The target is a ClpX-type ZB domain-containing protein from Pseudonocardiaceae.

Target sequence: MMRCRFCDTPPAAGERRVPGPAGPICARCVETGLSLVRDGQPRTSRGGTDLERLRAGGEPCEFCDRSDRRTFLGFTRSLPRMRCAQTGAVICDDCLDRSGNLLNQALRHV

Starting minibinder sequence: DSEHVYAVTAGVDIMIDNIKKGEKLSPKKLKNWIDNIVNKAKEVAKDPKDRKDLIKQLKEIKKKVKSKLIKKLIDRLLKVLQ

Predicted starting complex, target first:
């Protein structure tokens, strides 16, 4: 029974979570992260953990190992990420988008 | 589909997507990914209905995949399930 890397809660029965190399992310944290990486506003998760945006510096995304991305003009830009203060978990906006898409696909096939 | 079957197929789909995008995980993180997926498949194998469902889905994914790495992962998962 793997806990969400971001809210530190165990899964409910039947709950689908997106896997990662250090543990999964739950749907609620994906939703929170998509808003947080855009607006920069800190959040408190349902499990009581502190979620914050990283822009420059800090740990790379634990799902894809990137901390930056190449832009159209070949420049390197910081990759917006969500970090959980208590667990040290980090997920970038690209992996949040992918996780949301995977969870939406599961809902359609149910 | 059970959440356990979903965890395996979603993990495989993420690995496929990483390869398509040219994203490279460190060898340690790649090993952790594979170990986590394999361990979840062992849990799926305990439920005959989930096991059958996962075998079917993995065979379908294998038909569409070009990557030798992903094909080898799927073969390993099928071995655990069968």
């Amino acid at each position: 029974m793997m806990r969400c890397r971001f809210c530190d809660t165990p899964p409910a029965a039947g709950e689908r979570r997106v896997p990662g190399p250090a543990g999964p992310i739950c749907a609620r944290c994906v939703e929170t992260g998509l808003s947080l990486v855009r607006d920069g506003q800190p959040r408190t998760s349902r499990g009581g953990t502190d979620l914050e945006r990283l822009r420059a510096g800090g740990e790379p995304c634990e799902f894809c190992d990137r901390s930056d991305r190449r832009t159209f003009l070949g420049f390197t830009r910081s990759l917006p990420r969500m970090r959980c203060a208590q667990t040290g978990a980090v997920i970038c906006d690209d992996c949040l988008d992918r996780s949301g898409n995977l969870l939406n696909q599961a809902l359609r096939h149910v | 589909d059970s959440e356990h079957v979903y965890a395996v197929t979603a993990g495989v789909d993420i690995m496929i997507d990483n390869i398509k995008k040219g994203e490279k995980l460190s060898p340690k993180k790649l090993k952790n990914w594979i170990d986590n997926i394999v361990n979840k498949a062992k849990e799926v194998a305990k439920d005959p209905k989930d096991r059958k469902d996962l075998i079917k889905q993995l065979k379908e994914i294998k038909k569409k995949v070009k990557s030798k790495l992903i094909k080898k992962l799927i073969d390993r998962l099928l071995k655990v399930l069968q």

Every structure and every effect on binding described here is computed, not measured.

How do the binder swaps Glu3→Thr and Asn36→Tyr look for binding?

Result: Poor; predicted binding falls below the baseline, which is the starting design. In helix 1, Thr3 still touches target Gly14 but loses glutamate's hydrogen bond to it and the packing against target Arg16. In helix 2, Tyr36 trades a hydrogen bond to the target's Pro21 backbone for contact with its Met2 and Pro19. Either loss could be responsible.

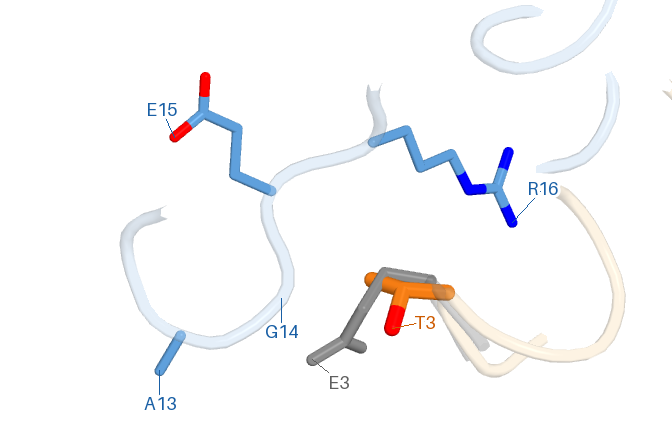
Glu3→Thr near target Gly14 and Arg16, with the old side chain gray, the new one orange and target residues blue. Dashes in these pictures mark polar contacts in a single prediction; the discussion ignores those that don't recur across predictions.

Would Glu3→Lys make the binder better?

Result: Probably not; it looks worse. No reliable bound arrangement emerges. The swap reverses a charge beside target Arg16, so repulsion is a plausible cause.

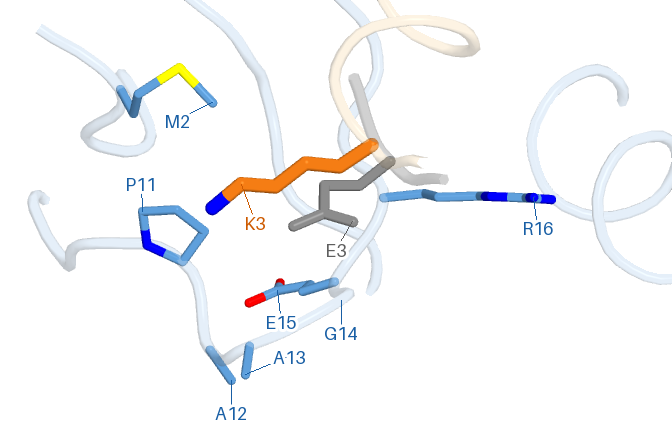
Glu3→Lys near target Gly14, Glu15 and Arg16.

I only have budget for variants predicted to improve binding. Does Glu3→Ala with Tyr6→Met and Leu25→Tyr qualify?

Result: It doesn't; predicted binding goes down. Ala3 loses target Gly14, while Met6 keeps target Ala106 and adds Gln105 but gives up Arg16, Leu102 and Leu103. In the binder's loop, Tyr25 exchanges packing against target Cys64 and Asp65 for a hydrogen bond to the Phe63 backbone. The whole binder shifts, and no single swap can be blamed.

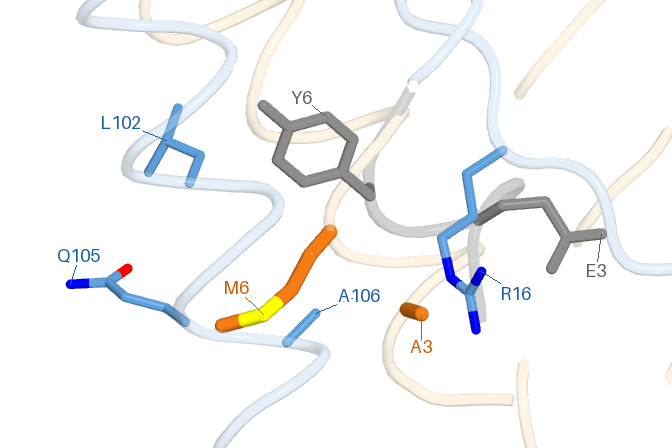
Tyr6→Met and Glu3→Ala near target Arg16, Gln105 and Ala106, with the old binder overlaid on the new pose.

How does Tyr6→Arg look for binding?

Result: Unremarkable, with predicted binding about unchanged. Tyrosine lies against target Arg16, Leu103 and Ala106 and hydrogen-bonds to the Leu102 backbone; arginine keeps only Ala106. Binder Glu3 leaves target Gly14 and forms a salt bridge with target Arg16, which may offset the loss.

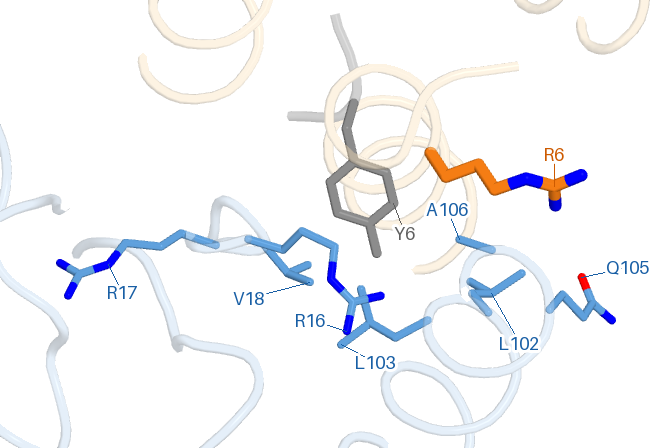
Tyr6→Arg among target Arg16, Leu102, Leu103 and Ala106.

Would Glu3→Asn, Ala10→Leu and Asp13→Tyr together make the binder better?

Result: Probably not; it looks far worse. These helix 1 swaps remove an acid beside target Arg16 and add bulk near target Pro19 and Leu102. The variant cannot be placed with confidence, so contacts do not reveal the cause.

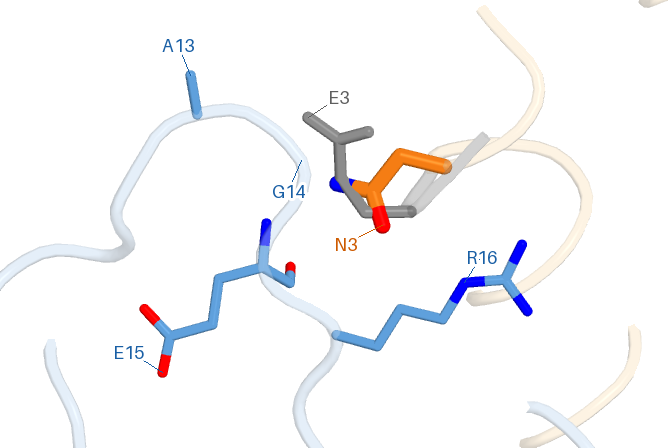
Glu3→Asn near target Gly14, Glu15 and Arg16.

My budget covers only predicted gains. Does Tyr6→Glu qualify?

Result: It doesn't; modelled binding drops. Like arginine, glutamate retains only target Ala106, but this time binder Glu3 loses target Gly14 without gaining a salt bridge. The lost ring contacts seem to go uncompensated.

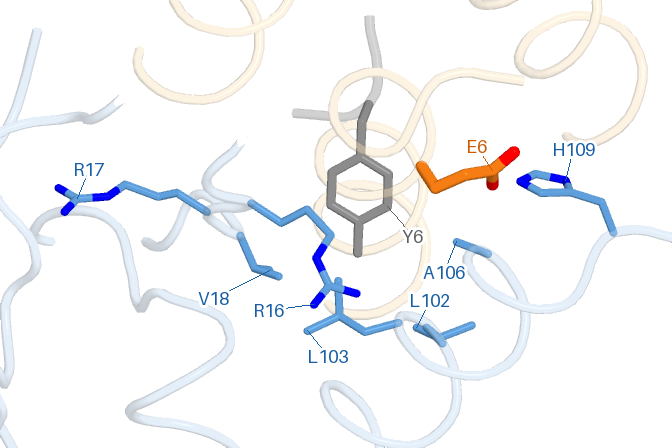
Tyr6→Glu among target Arg16, Leu102, Leu103 and Ala106.

How does Asp13→Glu look for binding?

Result: Unremarkable; computed binding stays about level. Both acids merely graze target Leu102, so the extra length finds no new partner.

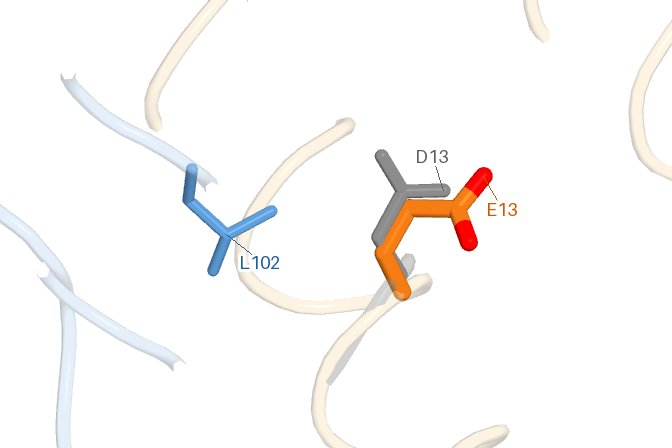
Asp13→Glu beside target Leu102.

Would Asn36→His make the binder better?

Result: Probably not; it looks worse. Histidine preserves the hydrogen bond to the target's Pro21 backbone and adds contact with its Met2, so the contacts do not explain the decline. A ring may simply fit less well than the small amide.

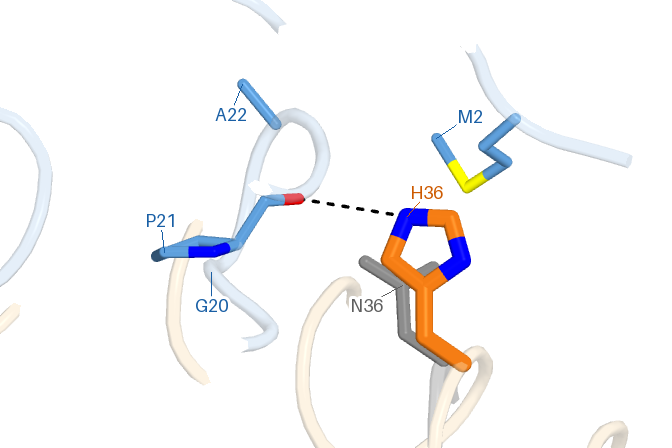
Asn36→His near target Met2 and Pro21.

I can pay only for an expected improvement. Does Ile14→Val with Lys29→Tyr and Trp33→Phe qualify?

Result: It doesn't; predicted binding is flat. The shorter Val14 keeps target Arg98 but loses Pro19 and Leu102. In helix 2, Tyr29 gives up a salt bridge to target Asp65 for broader packing and hydrogen bonds to the target backbone at Glu62 and Phe63. Phe33 covers the same residues as tryptophan. Gains and losses may cancel.

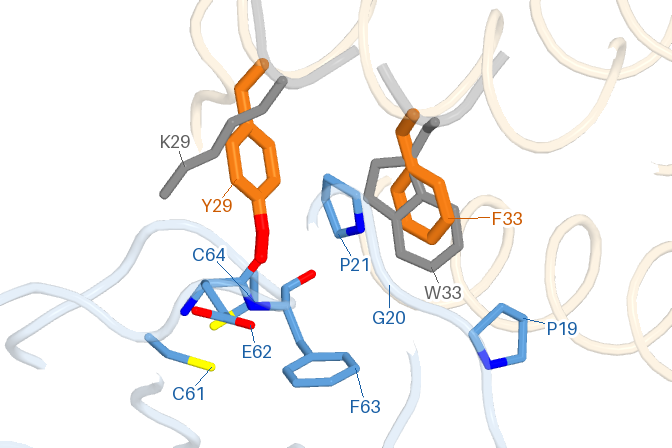
Lys29→Tyr and Trp33→Phe near target Pro19, Pro21, Glu62 and Phe63.

How does Trp33→Met look for binding?

Result: Very promising: predicted binding improves greatly, and this variant becomes the baseline. Both side chains rest on target Pro19, Gly20 and Pro21, so a change of partners does not explain the gain. Slim, flexible methionine may settle against this nonpolar stretch more comfortably than the bulky indole.

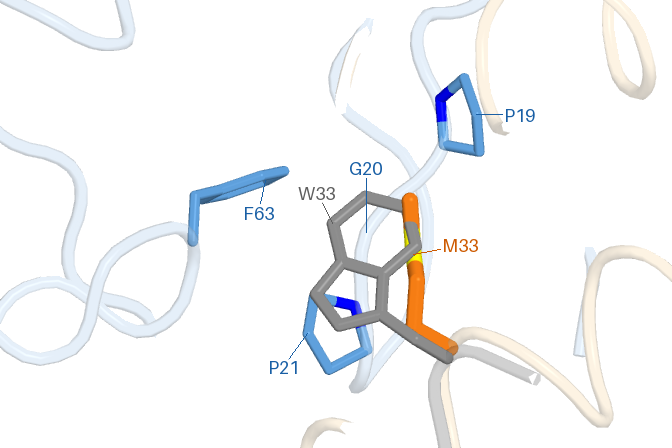
Trp33→Met against target Pro19, Gly20 and Pro21.

Would Asp1→Ser, Tyr6→Phe and Lys40→Leu make the binder better?

Result: Probably, yes; all three join Met33 in the baseline. Phe6 lacks the hydroxyl that bonded to the target's Leu102 backbone, but keeps the ring's packing and adds target Val18, which plausibly suits this largely hydrophobic patch. Ser1 loses a backbone hydrogen bond to target Arg16. Leu40 brushes target Met1 and Pro19, where lysine had no lasting contact. The individual contributions cannot be separated.

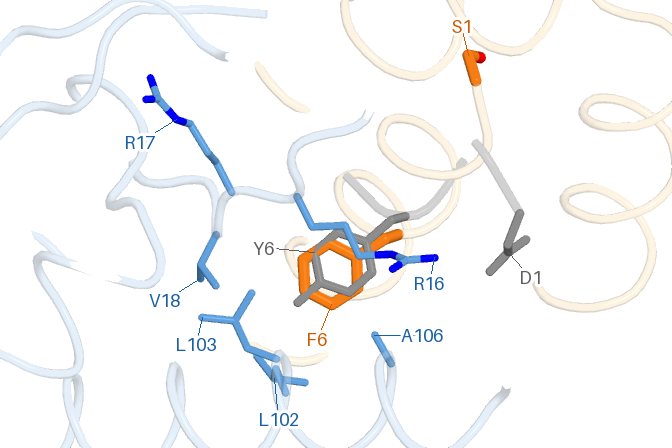
Tyr6→Phe and Asp1→Ser near target Arg16, Val18, Leu102 and Leu103.

Only predicted improvements fit my budget. Does Ala10→Ile with Lys24→Asn qualify?

Result: It doesn't; computed binding goes down. Alanine only skims target Pro19 and Leu102, whereas isoleucine presses against both and Val18. Meanwhile binder Phe6 loses target Val18, and binder Glu3 loses target Met1 and Arg16, suggesting that the bulk disturbs its neighbors. In the loop, Asn24 drops a faint contact with target Asp65.

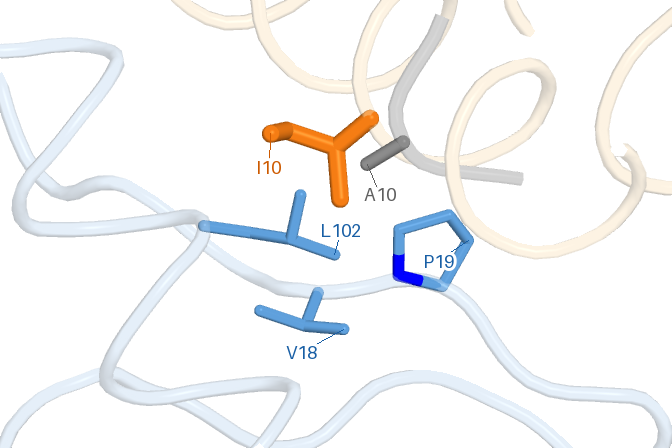
Ala10→Ile among target Val18, Pro19 and Leu102.

How does Ala10→Phe look for binding?

Result: Very poor; predicted binding deteriorates sharply. The ring reaches target Val18, Pro19, Leu102 and Leu103, but binder Ile14 loses target Leu102, binder Asn18 loses its hydrogen bond to target Phe63, and binder Leu25 leaves target Pro21. A large residue here probably acts as a wedge, gaining local contact at the expense of the wider fit.

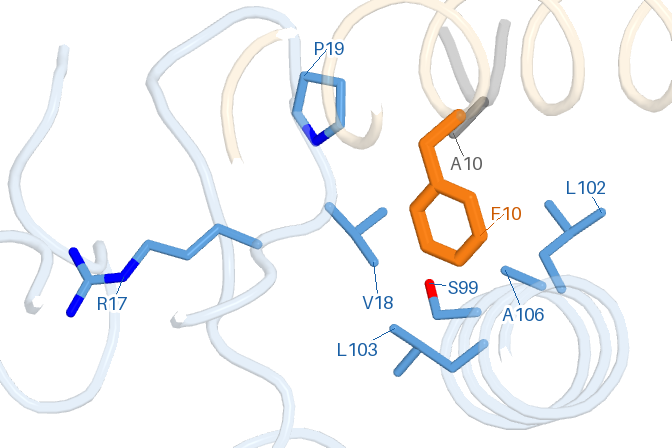
Ala10→Phe among target Val18, Pro19, Leu102 and Leu103.

Would Ile14→Asp make the binder better?

Result: Probably not; it looks far worse, and the modelled complex is unreliable. Isoleucine sits against target Arg98 and Leu102. An acid might seem a natural partner for the arginine, but burying its charge beside the leucine is likely costly.

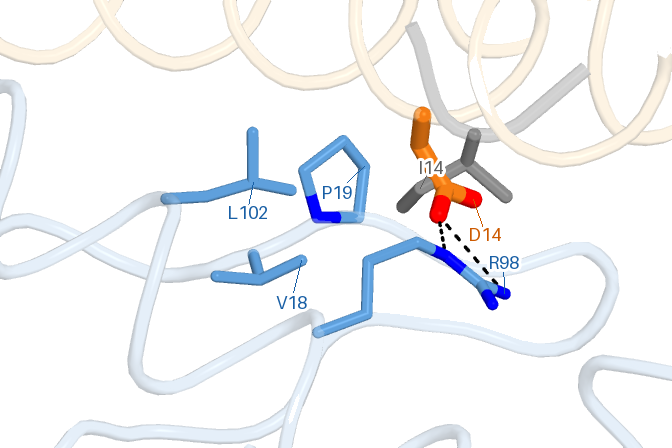
Ile14→Asp near target Arg98 and Leu102.

I am funding only predicted gains in binding. Does Glu23→Tyr with Met33→Phe qualify?

Result: It qualifies; predicted binding goes up, and both swaps enter the baseline. In the loop, Tyr23 replaces the salt bridge to target Arg66 with a hydrogen bond and still lies against target Cys64 and Arg66, perhaps offering a broader face. Phe33 covers target Pro19, Gly20 and Pro21, as methionine does. Either swap, or both, could supply the gain.

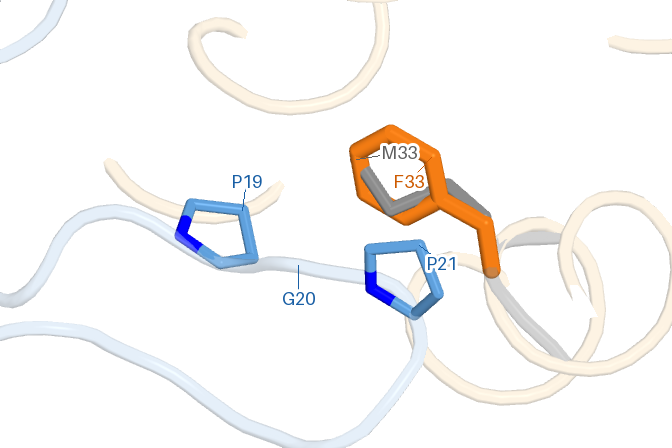
Met33→Phe against target Pro19, Gly20 and Pro21.

How do Phe6→Tyr, Asp13→Phe and Asp17→Ile look for binding?

Result: Poor; modelled binding deteriorates. Tyr6 gains hydrogen bonds to the target backbone at Leu102 and Leu103 but loses target Val18 and Ala106. Phe13 touches only target Leu102, like the aspartate before it. Ile17 stays against target Arg98 but cannot keep the salt bridge, a plausible cost that this variant does not isolate.

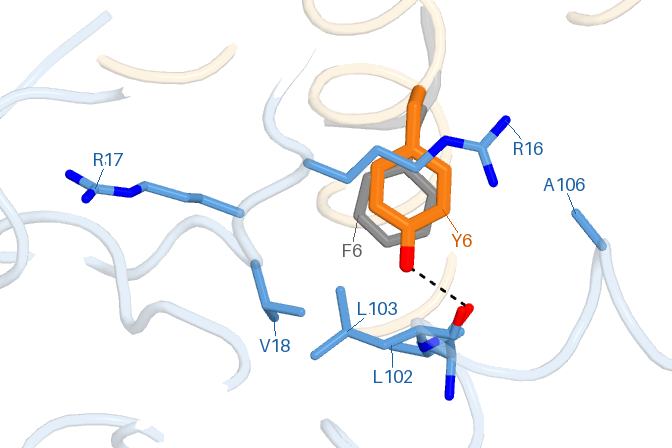
Phe6→Tyr among target Val18, Leu102, Leu103 and Ala106.

With my budget reserved for predicted improvements, does Leu25→Val qualify?

Result: It doesn't; expected binding is flat. Both side chains reach target Cys64 from the loop, so the smaller one appears sufficient.

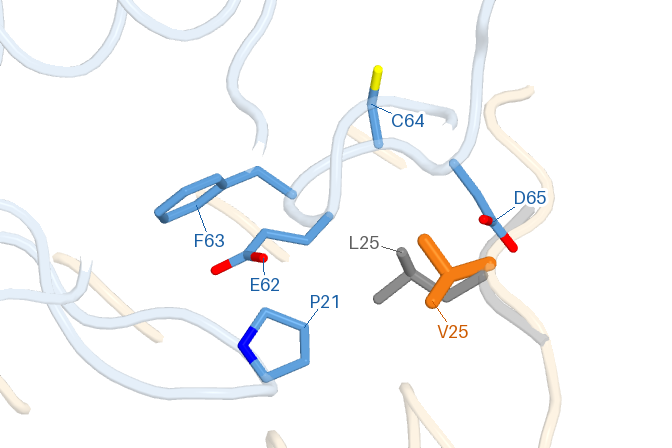
Leu25→Val near target Cys64 and Asp65.

Would Phe6→Leu with Gly11→Met make the binder better?

Result: Probably not; it looks far worse. Leu6 removes the ring from the patch around target Val18 and Leu103, while Met11 adds a long side chain where glycine just meets target Pro19. Lost packing and crowding are both possible, but there is no trustworthy bound structure to distinguish them.

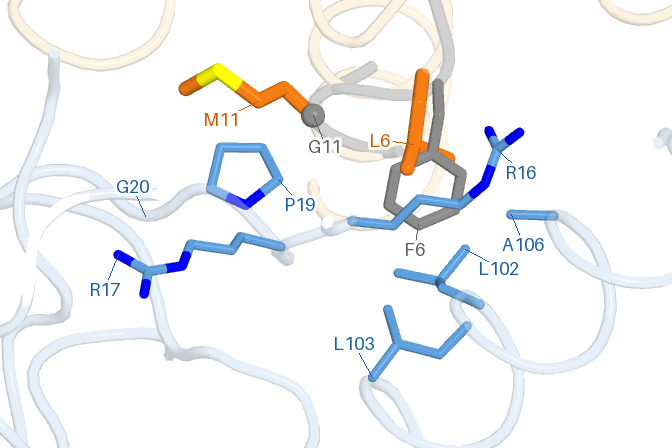
Phe6→Leu and Gly11→Met near target Arg16, Pro19, Leu102 and Leu103.

The best design overall carries Asp1→Ser, Tyr6→Phe, Glu23→Tyr, Trp33→Phe and Lys40→Leu. It is predicted to bind far better than the start, with a confidently modelled interface.

Final sequence: SSEHVFAVTAGVDIMIDNIKKGYKLSPKKLKNFIDNIVNLAKEVAKDPKDRKDLIKQLKEIKKKVKSKLIKKLIDRLLKVLQ

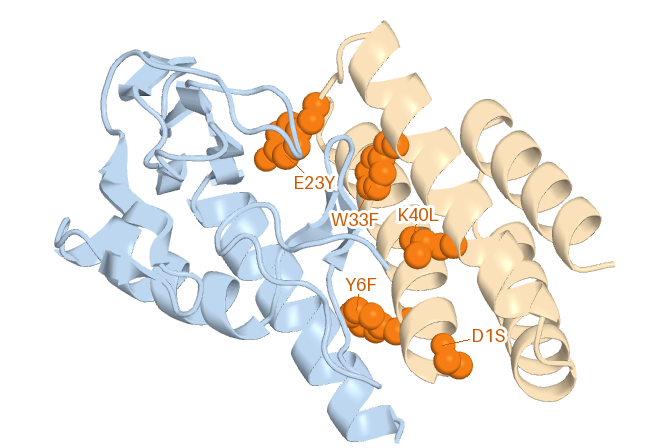
The final complex, with the target pale blue, the binder pale orange and side chains that differ from the start as orange spheres.

Against this target, the predictions favor two hydrophobic anchors. Binder Phe6 lies among target Arg16, Val18, Leu102, Leu103 and Ala106. Binder position 33 covers target Pro19, Gly20 and Pro21 and seems to prefer something smaller than tryptophan: methionine gives a large predicted gain on its own, while the final phenylalanine is tested only alongside other swaps. Nonpolar binder Ile14 adds packing against target Arg98 and Leu102.

Around these anchors, the favored designs keep Glu3 beside target Arg16, Asp17 and Asn18 paired with target Arg98, Lys29 paired with target Asp65, and the small amide of Asn36 bonded to the target backbone at Pro21. In the binder's loop, the best design sets Tyr23 against target Cys64 and Arg66, and either leucine or valine serves at position 25.

The predictions disfavor bulk at binder position 10, lysine at 3, an acid at 6 or 14, and a ring at 36. Extra contacts at one position are no assurance of better predicted binding, especially when neighboring residues lose theirs.